# Tuning a minibinder against an Agrobacterium ArsR regulator

A binder for this site on an ArsR family transcriptional regulator from Agrobacterium had to cover a largely polar surface. Acidic and basic side chains lay close together, among amides and a few hydrophobic patches. Burying such groups costs them their water, so the chemical problem was to offer suitable partners in return while keeping a close fit.

Target sequence: MVVVENNLKLQVEASARLLSIMSNSSRIHVLRLLTQREWDVNSLAQHVNLSQSALSQHLKKMRDAKLVEWRQQAQTRYYHCQSNAVLKILDAIADLPYVHHHGVSGADVSHRNTFPL

Starting minibinder, 79 residues: DPEDERLRRALLDAFRRHQIVPKYQRALARASFSSLSRVEARHFARSLAYLREENPGDPRVQAGIRYGERLLREFLAAQ

The predicted pose of the binder on its target:
């Protein structure tokens, strides 16, 4: 009983931490890309329209949380994401409707809940 | 099967060119998805969709993608 309750509490805290790290539009966009293929930092920064330094800070935060990894090929580091938790969360949010304040059309949200490449 | 080998090679060449996630490259190279979780298999399918969009006029890649989709269907059906 106590062991089961302690495990649930740890799981809730870990889930909240994961969601906190993912609760940023740049990081969600980066994770969608890194779950499809590898990227070097320069190419990824250009693709998501961030400076390399801003992207590197996002990657550090996600790497420290074990959400992304990199491998070396020659003098280039290529990042990717293989986290099952990230994959599940990305699946769960892929079809979420966009929520607007009163007076804004919701139809635009329900068509496609896709992020840019 | 020689045709399956040709199709797998075509798809794997496309995976390598587009730097698809290494775990998916390894699964395709082995023609076995036993190392993939169910959620990973769904995201493998999304990588195939990405390749379809990136190679619209390439019949060799398109045939390879159809092979990859068949492999995935067989894996999911066997669960």
């Amino acid at each position: 009983m106590v062991v089961v309750e302690n495990n649930l509490k740890l799981q809730v805290e870990a889930s909240a931490r994961l969601l906190s790290i993912m609760s940023n539009s740049s990081r969600i966009h980066v994770l969608r890309l890194l779950t499809q293929r590898e990227w070097d930092v320069n190419s990824l920064a250009q693709h998501v329209n961030l400076s390399q330094s801003a992207l590197s800070q996002h990657l550090k935060k996600m790497r420290d949380a074990k959400l992304v990894e990199w491998r070396q090929q020659a003098q280039t580091r290529y990042y990717h994401c293989q986290s099952n938790a990230v994959l599940k969360i990305l699946d769960a949010i892929a079809d979420l409707p966009y929520v607007h304040h009163h007076g804004v059309s919701g139809a635009d949200v329900s068509h496609r809940n896709t992020f840019p490449l | 099967d020689p045709e399956d080998e040709r199709l797998r090679r075509a798809l794997l060449d496309a995976f390598r060119r587009h730097q698809i996630v290494p775990k998916y490259q390894r699964a395709l190279a082995r023609a076995s998805f036993s190392s993939l979780s169910r959620v990973e298999a769904r995201h493998f399918a999304r990588s195939l969709a990405y390749l379809r969009e990136e190679n619209p006029g390439d019949p060799r890649v398109q045939a390879g993608i159809r092979y990859g989709e068949r492999l995935l269907r067989e894996f999911l059906a066997a669960q």

All structures and effects of sequence changes were inferred by computer modelling, not measured. A script chose the edits, and each variant was built from and compared with the best design so far, called the incumbent.

At the start, the binder loop carrying Gln19 and Val21 lay along target residues Thr35 to Glu38, and Pro22, in binder helix 2, rested against the target's Glu38 and His80. Binder helix 3 presented Val39, Arg42, His43 and Arg46 to the target helix bearing Asn84, Leu87, Lys88 and Asp91.

## Helix 3 and the loop after helix 1

The first variant, Val39Leu, was classified as neutral in predicted affinity. In helix 3, valine had packed against the target's Asn84, Leu87 and Lys88. The longer leucine kept Leu87 and Lys88 but traded Asn84 for Asp91, while binder Val21 lost some packing. The extra carbon appeared to redistribute contact without adding value, and the starting design remained the incumbent.

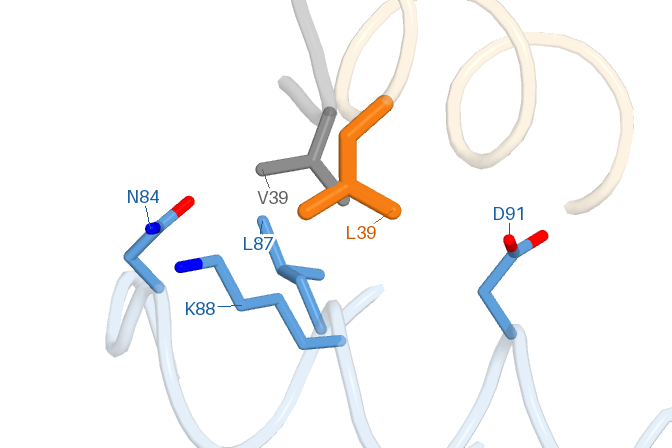
Val39Leu beside target Asn84, Leu87, Lys88 and Asp91, with the old side chain in gray, the new one in orange and target residues in blue. Here and below, any dashes link polar atoms that lie close in one sampled model; the description keeps to bonds found in a majority of the models.

The binder bearing Gln19Arg/Ile20Val/Val21Tyr was predicted to engage the target less tightly than the incumbent. Among these loop residues, Arg19 formed a salt bridge with target Glu38, and position 20 stayed marginal. Val21 had nestled against target Thr35, Gln36, Arg37 and Gln82, with a backbone hydrogen bond to Gln36, but tyrosine retained only Gln82. Binder Ser37 also lost its hydrogen bond to target Asn84. This variant alone could not show which edit was responsible.

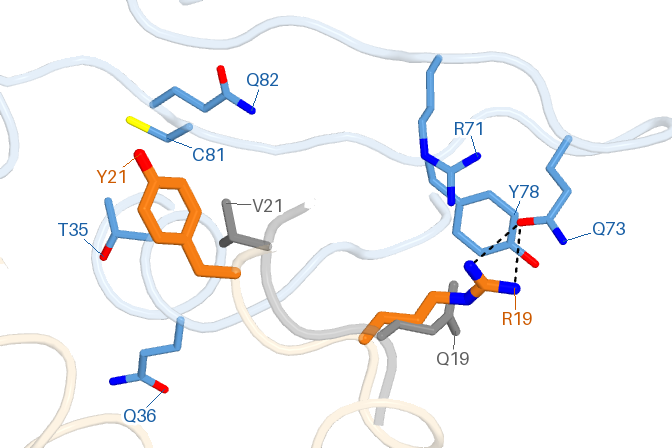
Val21Tyr and Gln19Arg with target Thr35, Gln36, Arg71, Gln73, Tyr78 and Gln82.

Given Gln19Arg alone, the model expected improved binding. Glutamine had hydrogen-bonded to target Arg37, packed on Tyr78 and paired its backbone with that of Glu38. Arginine gave up the Arg37 bond but kept the rest, adding a salt bridge to Glu38 and hydrogen bonds to Gln73 and Tyr78. Its long, positively charged side chain can donate hydrogen bonds in several directions, which plausibly outweighed repulsion from target Arg71 nearby. This variant became the incumbent.

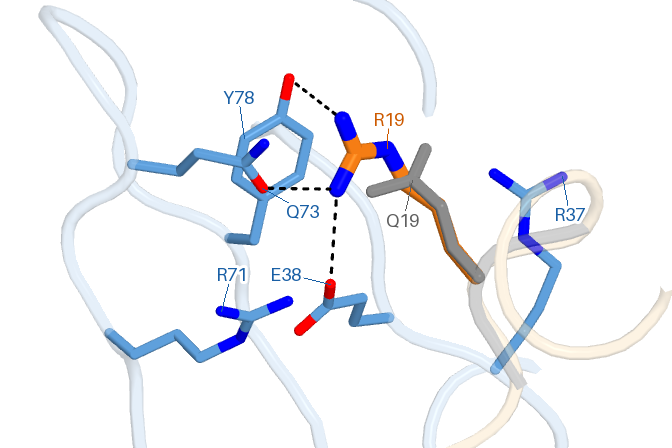
Gln19Arg among target Arg37, Glu38, Arg71, Gln73 and Tyr78.

Our calculations indicated that Val21Tyr, added to the new incumbent, disfavored complex formation. This time the ring packed broadly, from target Leu34 through Glu38 and across to His80 and Gln82, and the residue hydrogen-bonded to the backbone of Leu34, Arg37 and Cys81. However, the backbone bond to Gln36 disappeared, binder Pro22 left target His80, and binder Ser37 and Glu40 left target Asn84. The bulky ring may have gained its contacts by displacing other parts of the binder.

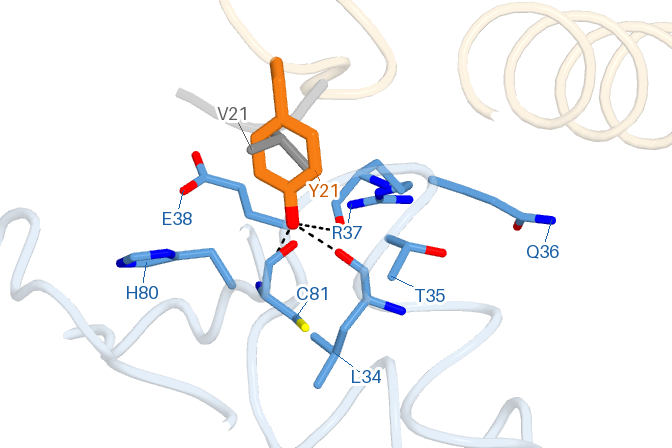
Val21Tyr against target Leu34 through Glu38, His80 and Cys81.

For Val21Glu, the computed verdict on binding was impairment. Glutamate preserved the backbone bond to target Gln36 and hydrogen-bonded to His80 and Gln82, but abandoned valine's packing along Thr35 to Arg37. The binder's Pro22, Ser37 and Glu40 lost the same contacts as with tyrosine. Together, the two edits suggested that a compact, nonpolar residue seated this loop better than a longer one offering hydrogen bonds.

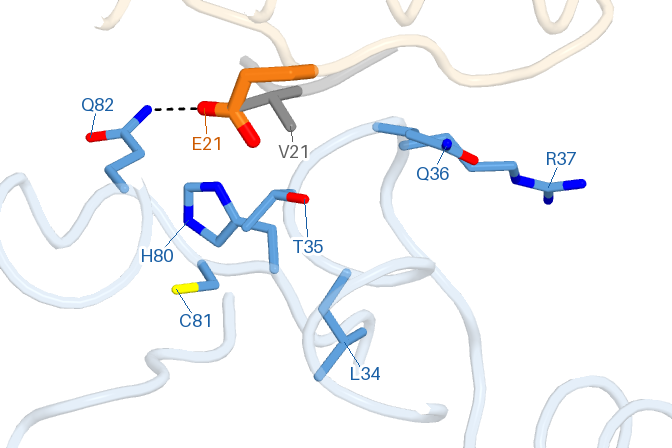
Val21Glu near target Thr35, Gln36, Arg37, His80 and Gln82.

## Helices 2 and 3 and the adjoining loop

The predicted grip of the Lys23Arg/Glu40Tyr/Arg46Ile variant loosened greatly. Arg23, in helix 2, still packed on target Gln82 and added a backbone hydrogen bond. In helix 3, Glu40 had rested on target Asn84, and tyrosine extended this to Leu87 while hydrogen-bonding to Asn84 and the Gln82 backbone. Ile46, though, could not replace arginine's salt bridge to target Asp91 and also lost its packing on Leu117. Removing a partner from that carboxylate was a plausible cost, although no variant isolated it.

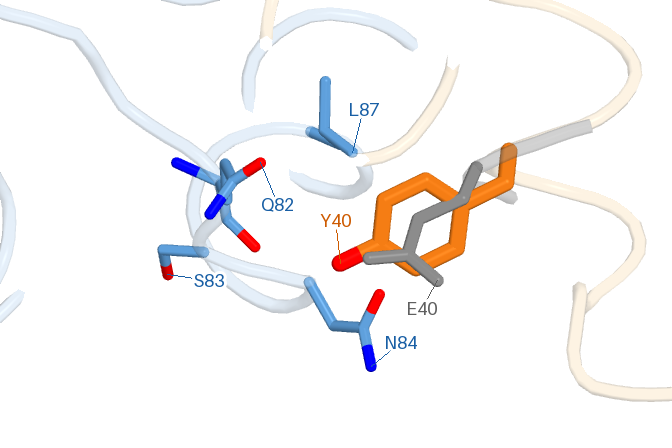
Glu40Tyr beside target Gln82, Ser83, Asn84 and Leu87.

Arg19Ile/Pro22Thr/Glu40Arg was classified as strongly reducing predicted affinity. Isoleucine kept the backbone bond to target Glu38 and the packing on Glu38 and Tyr78, but its hydrocarbon side chain could make none of arginine's polar interactions. Thr22 exchanged proline's packing on target Glu38 and His80 for a hydrogen bond to Glu38. Arg40 hydrogen-bonded to target Asn84 and the Gln82 backbone, evidently too little to offset the combined changes.

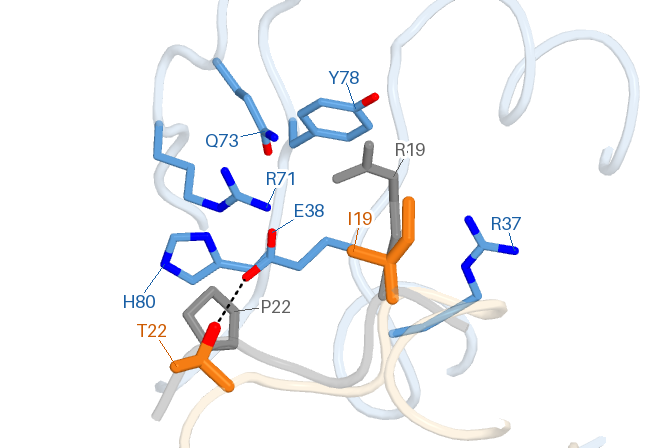
Arg19Ile and Pro22Thr with target Glu38, Arg71, Gln73, Tyr78 and His80.

The binder bearing Arg19Val/Ile20Phe/Lys23Ile was predicted to engage the target far less tightly. The model could not place it reliably, so there were no new contacts to interpret. Chemically, valine could not reproduce Arg19's salt bridge, phenylalanine added bulk at a marginal loop position, and isoleucine replaced a lysine that had lain against target Gln82. Their separate effects remained unknown.

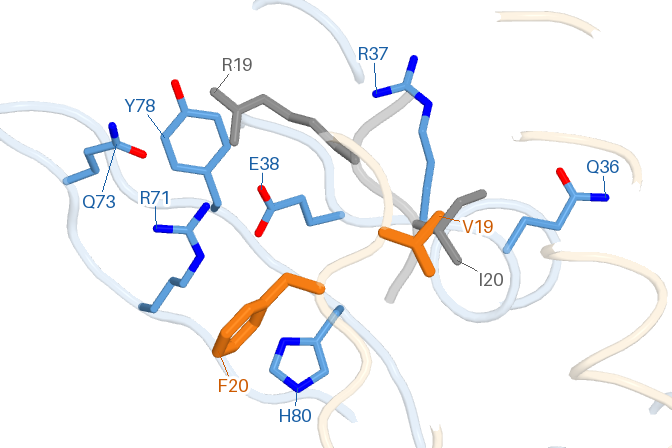
Arg19Val and Ile20Phe with target Gln36, Arg37, Glu38, Gln73 and Tyr78.

Given Tyr24Phe/Ala31Gly/Tyr50Arg, the model expected improved binding. Tyr24, in helix 2, had only grazed the target, and neither Phe24 nor loop position 31 made a persistent contact. Arg50, in helix 3, packed on target Gln36 as tyrosine had, while bringing a positive charge close to target Arg37. The edited residues' own contacts thus did not explain the gain.

Elsewhere, binder Glu54 formed a salt bridge with target Arg37 and binder Glu40 hydrogen-bonded to target Asn84, although Val21 lost its backbone bond to Gln36 and its packing on Gln82. A small shift in how the binder sat may have helped. All three edits were carried forward with Arg19 as the new incumbent.

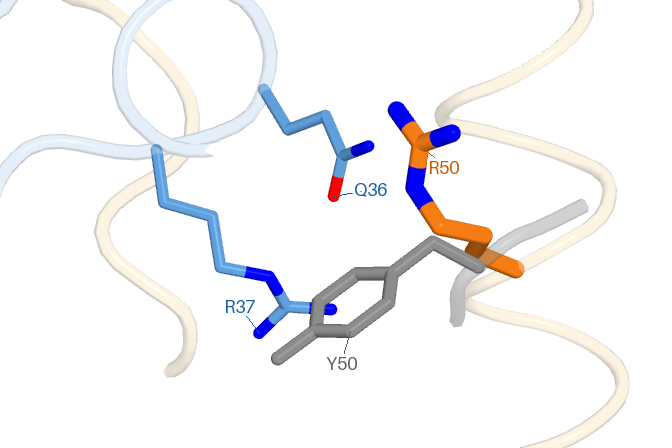
Tyr50Arg beside target Gln36 and Arg37.

## The helix 3 face opposite Leu87 and Asp91

Our calculations indicated that Val21Tyr/Ser32Asp/His43Asn disfavored complex formation. Tyr21 again spread over the target from Leu34 to Glu38, and again binder Pro22 and Ser37 lost their holds on target His80 and Asn84. Loop position 32 stayed clear of the target. His43 had packed on target Leu87 and Asp91 and hydrogen-bonded to Asp91, whereas the shorter asparagine kept Leu87 but bonded to the Thr35 backbone instead. Both the ring's bulk and the lost carboxylate contact could have contributed.

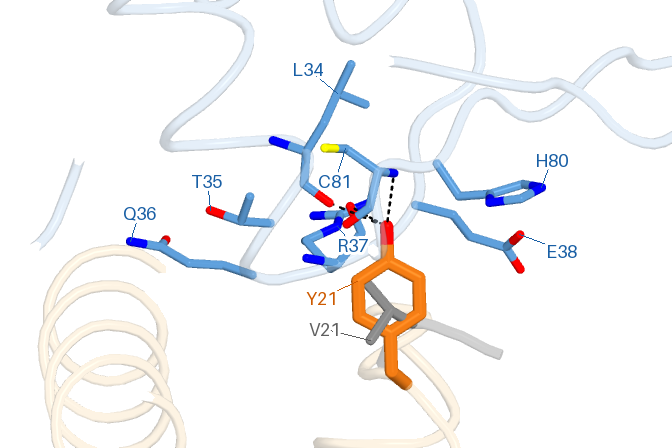
Val21Tyr against target Leu34 through Glu38, His80 and Cys81.

With Ile20Val/Val39Pro/His43Asn introduced, the computed verdict was impairment. Position 20 remained peripheral. Pro39 kept target Leu87 and Lys88 but lost Asn84, as did the hydrogen bond from binder Glu40. Asn43 bonded to the target's Thr35 backbone and Gln36, again leaving Asp91. Proline restricts the backbone and lacks an amide hydrogen, so it may also have altered the start of helix 3.

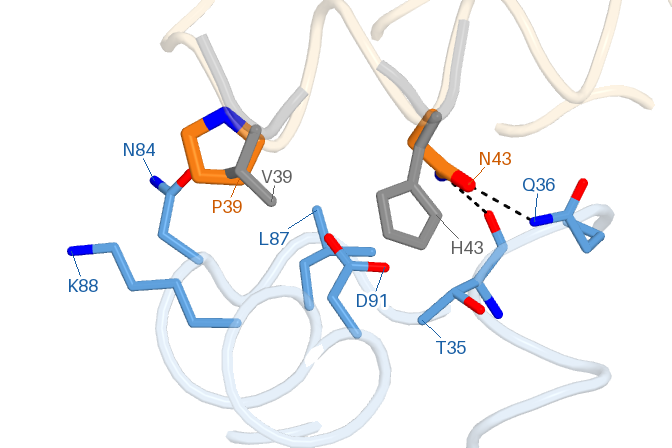
Val39Pro and His43Asn with target Thr35, Gln36, Asn84, Leu87, Lys88 and Asp91.

The modelled grip of the Phe24Tyr/Val39Pro/His43Asn variant loosened greatly. Pro39 now retained only target Lys88, Asn43 again had no contact with Asp91, and the restored Tyr24 merely brushed Leu87. This variant differed from the previous one only at positions 20 and 24. Its larger loss was consistent with a preference for Phe24, but did not establish one.

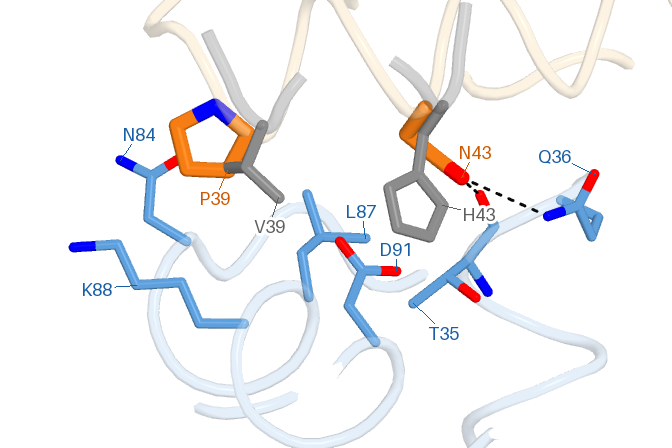
Val39Pro and His43Asn opposite target Thr35, Asn84, Leu87, Lys88 and Asp91.

Val21Tyr/His43Asn/Gly68Ala was classified as strongly reducing predicted affinity. Tyr21 made its familiar broad contacts, Asn43 turned from target Asp91 to the Thr35 backbone, and binder Ser37 and Glu40 both lost hydrogen bonds to target Asn84. Position 68, in helix 4, had no lasting contact as either residue. Its added methyl group might have affected the binder's own packing, but the interface did not clearly explain the size of the drop.

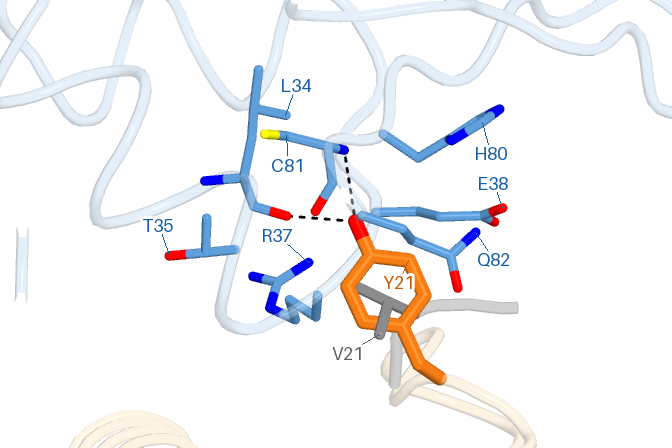
Val21Tyr among target Leu34, Thr35, Arg37, Glu38, His80, Cys81 and Gln82.

The binder bearing Val39Leu/Arg46Lys/Glu54His, all in helix 3, was predicted to engage the target less tightly. Leu39 kept valine's partners, and Lys46 preserved the salt bridge to target Asp91. His54 packed on target Leu117 but gave up glutamate's salt bridge to Arg37, and the binder's hydrogen bonds to target Asn84 disappeared. Since Val39Leu had been neutral earlier, the lost charge pair was a reasonable suspect, though lysine might also have been a poorer partner than arginine.

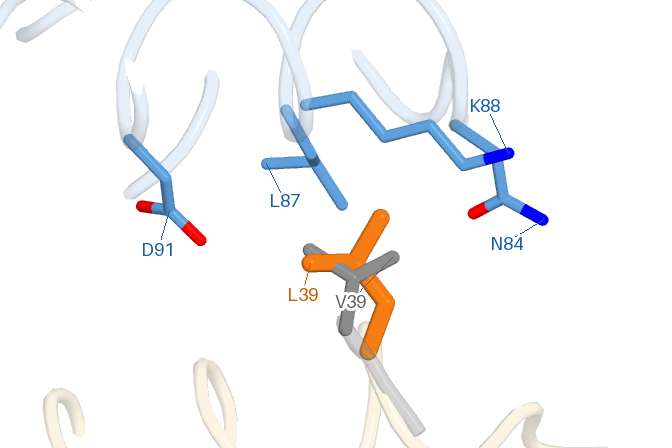
Val39Leu beside target Asn84, Leu87 and Lys88.

## The loop and its flanking helices

Given the reversion Arg19Gln, the model expected diminished binding. Glutamine retained only the backbone bond to target Glu38, losing the salt bridge and all contact with Gln73 and Tyr78. Arginine had now been preferred to glutamine in two backgrounds, supporting the inference that its reach and charge suited this spot.

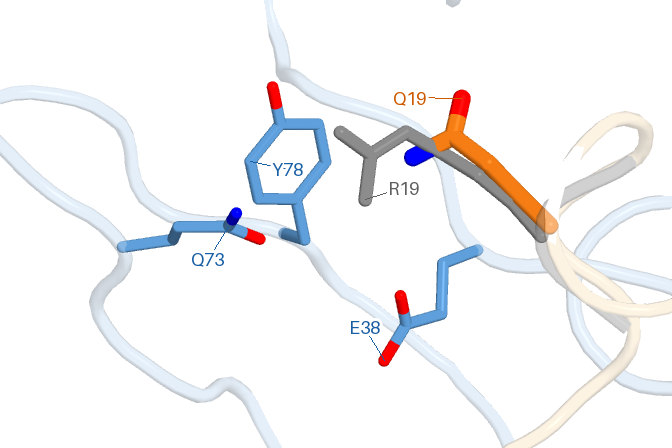
Arg19Gln near target Glu38, Gln73 and Tyr78.

Our calculations indicated that Arg19Ser/Pro22Asp/Glu40Lys strongly disfavored complex formation. No dependable bound arrangement emerged, so any explanation rested on chemistry. Serine lacked arginine's reach and charge, aspartate replaced a proline that had packed on target Arg71 and His80, and lysine reversed the charge of a residue bonded to target Asn84. Losing the positive charge at 19 while adding a negative one at 22 may have been especially awkward near target Glu38.

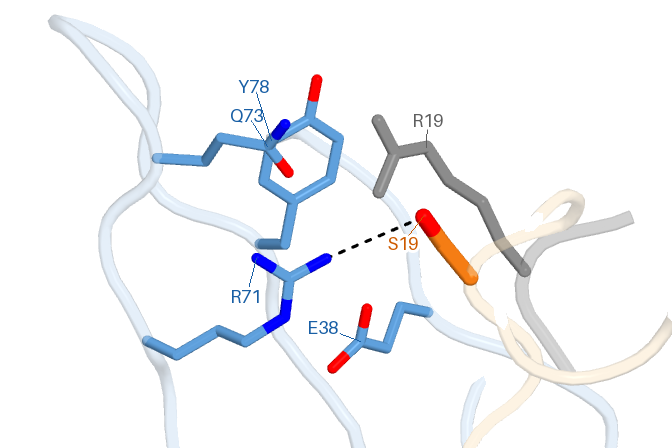
Arg19Ser with target Glu38, Arg71, Gln73 and Tyr78.

For His18Phe, the computed verdict was impairment. At this helix 1 position, both rings made only glancing contact with target Arg37. Binder Val21 regained its backbone bond to target Gln36, while binder Glu40 lost its hydrogen bond to target Asn84. These small, opposing changes offered no clear explanation.

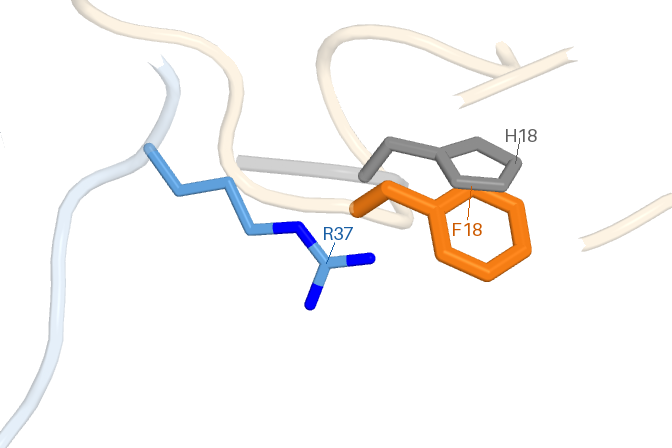
His18Phe beside target Arg37.

The predicted grip of the Arg26Asn variant neither tightened nor loosened appreciably. Arginine, in helix 2, had only skimmed target Gln82, and asparagine made no persistent contact. The position appeared to contribute little, and the incumbent was retained.

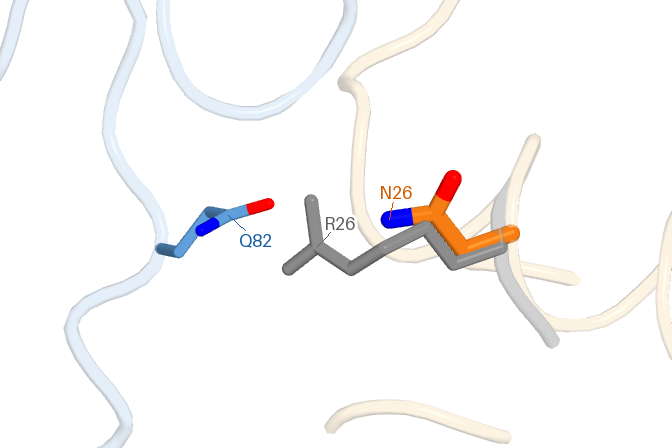
Arg26Asn near target Gln82.

## What this target wants from a binder

The best design overall carried Gln19Arg/Tyr24Phe/Ala31Gly/Tyr50Arg. It was predicted to bind far better than the starting design, with a confidently modelled interface.

Final sequence: DPEDERLRRALLDAFRRHRIVPKFQRALARGSFSSLSRVEARHFARSLARLREENPGDPRVQAGIRYGERLLREFLAAQ

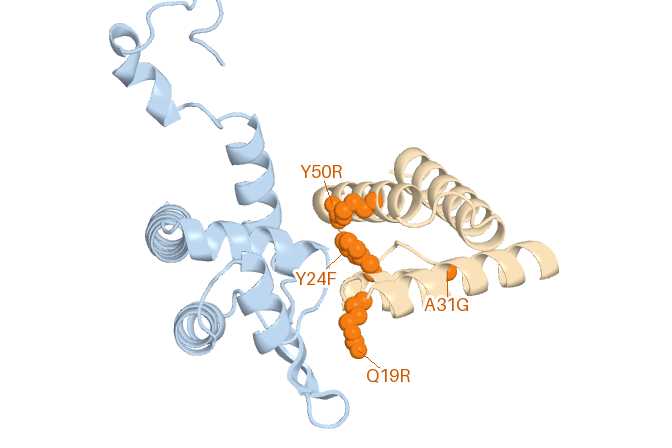
The final complex, with the target in pale blue, the binder in pale orange and side chains that differ from the start as orange spheres.

In the binder's loop, the predictions most clearly favored arginine at 19, a long, cationic hydrogen-bond donor serving target Glu38, Gln73 and Tyr78. They favored compact valine at 21 against target Thr35 to Arg37. Beside it, Pro22 packed on target Arg71 and His80, and Lys23 on Gln82, although neither was tested alone.

Along helix 3, the favored arrangement placed an aliphatic residue at 39, valine or leucine, against target Leu87 and Lys88. Arg42, His43 and Arg46 supplied positive charge and hydrogen bonding to target Asp91, Ser37 and Glu40 bonded to target Asn84, and acidic Glu54 paired with target Arg37. These roles rested on modelled contacts and mostly on combined edits, and Phe24, Gly31 and Arg50 were supported only as a set.

The predictions argued against tyrosine or glutamate at 21, phenylalanine at 18 and giving up arginine at 19. Less directly, they discouraged proline at 39 and edits that stripped partners from target Asp91 or Arg37. Above all, they favored preserving the fit across both loop and helix over multiplying the contacts of any one side chain.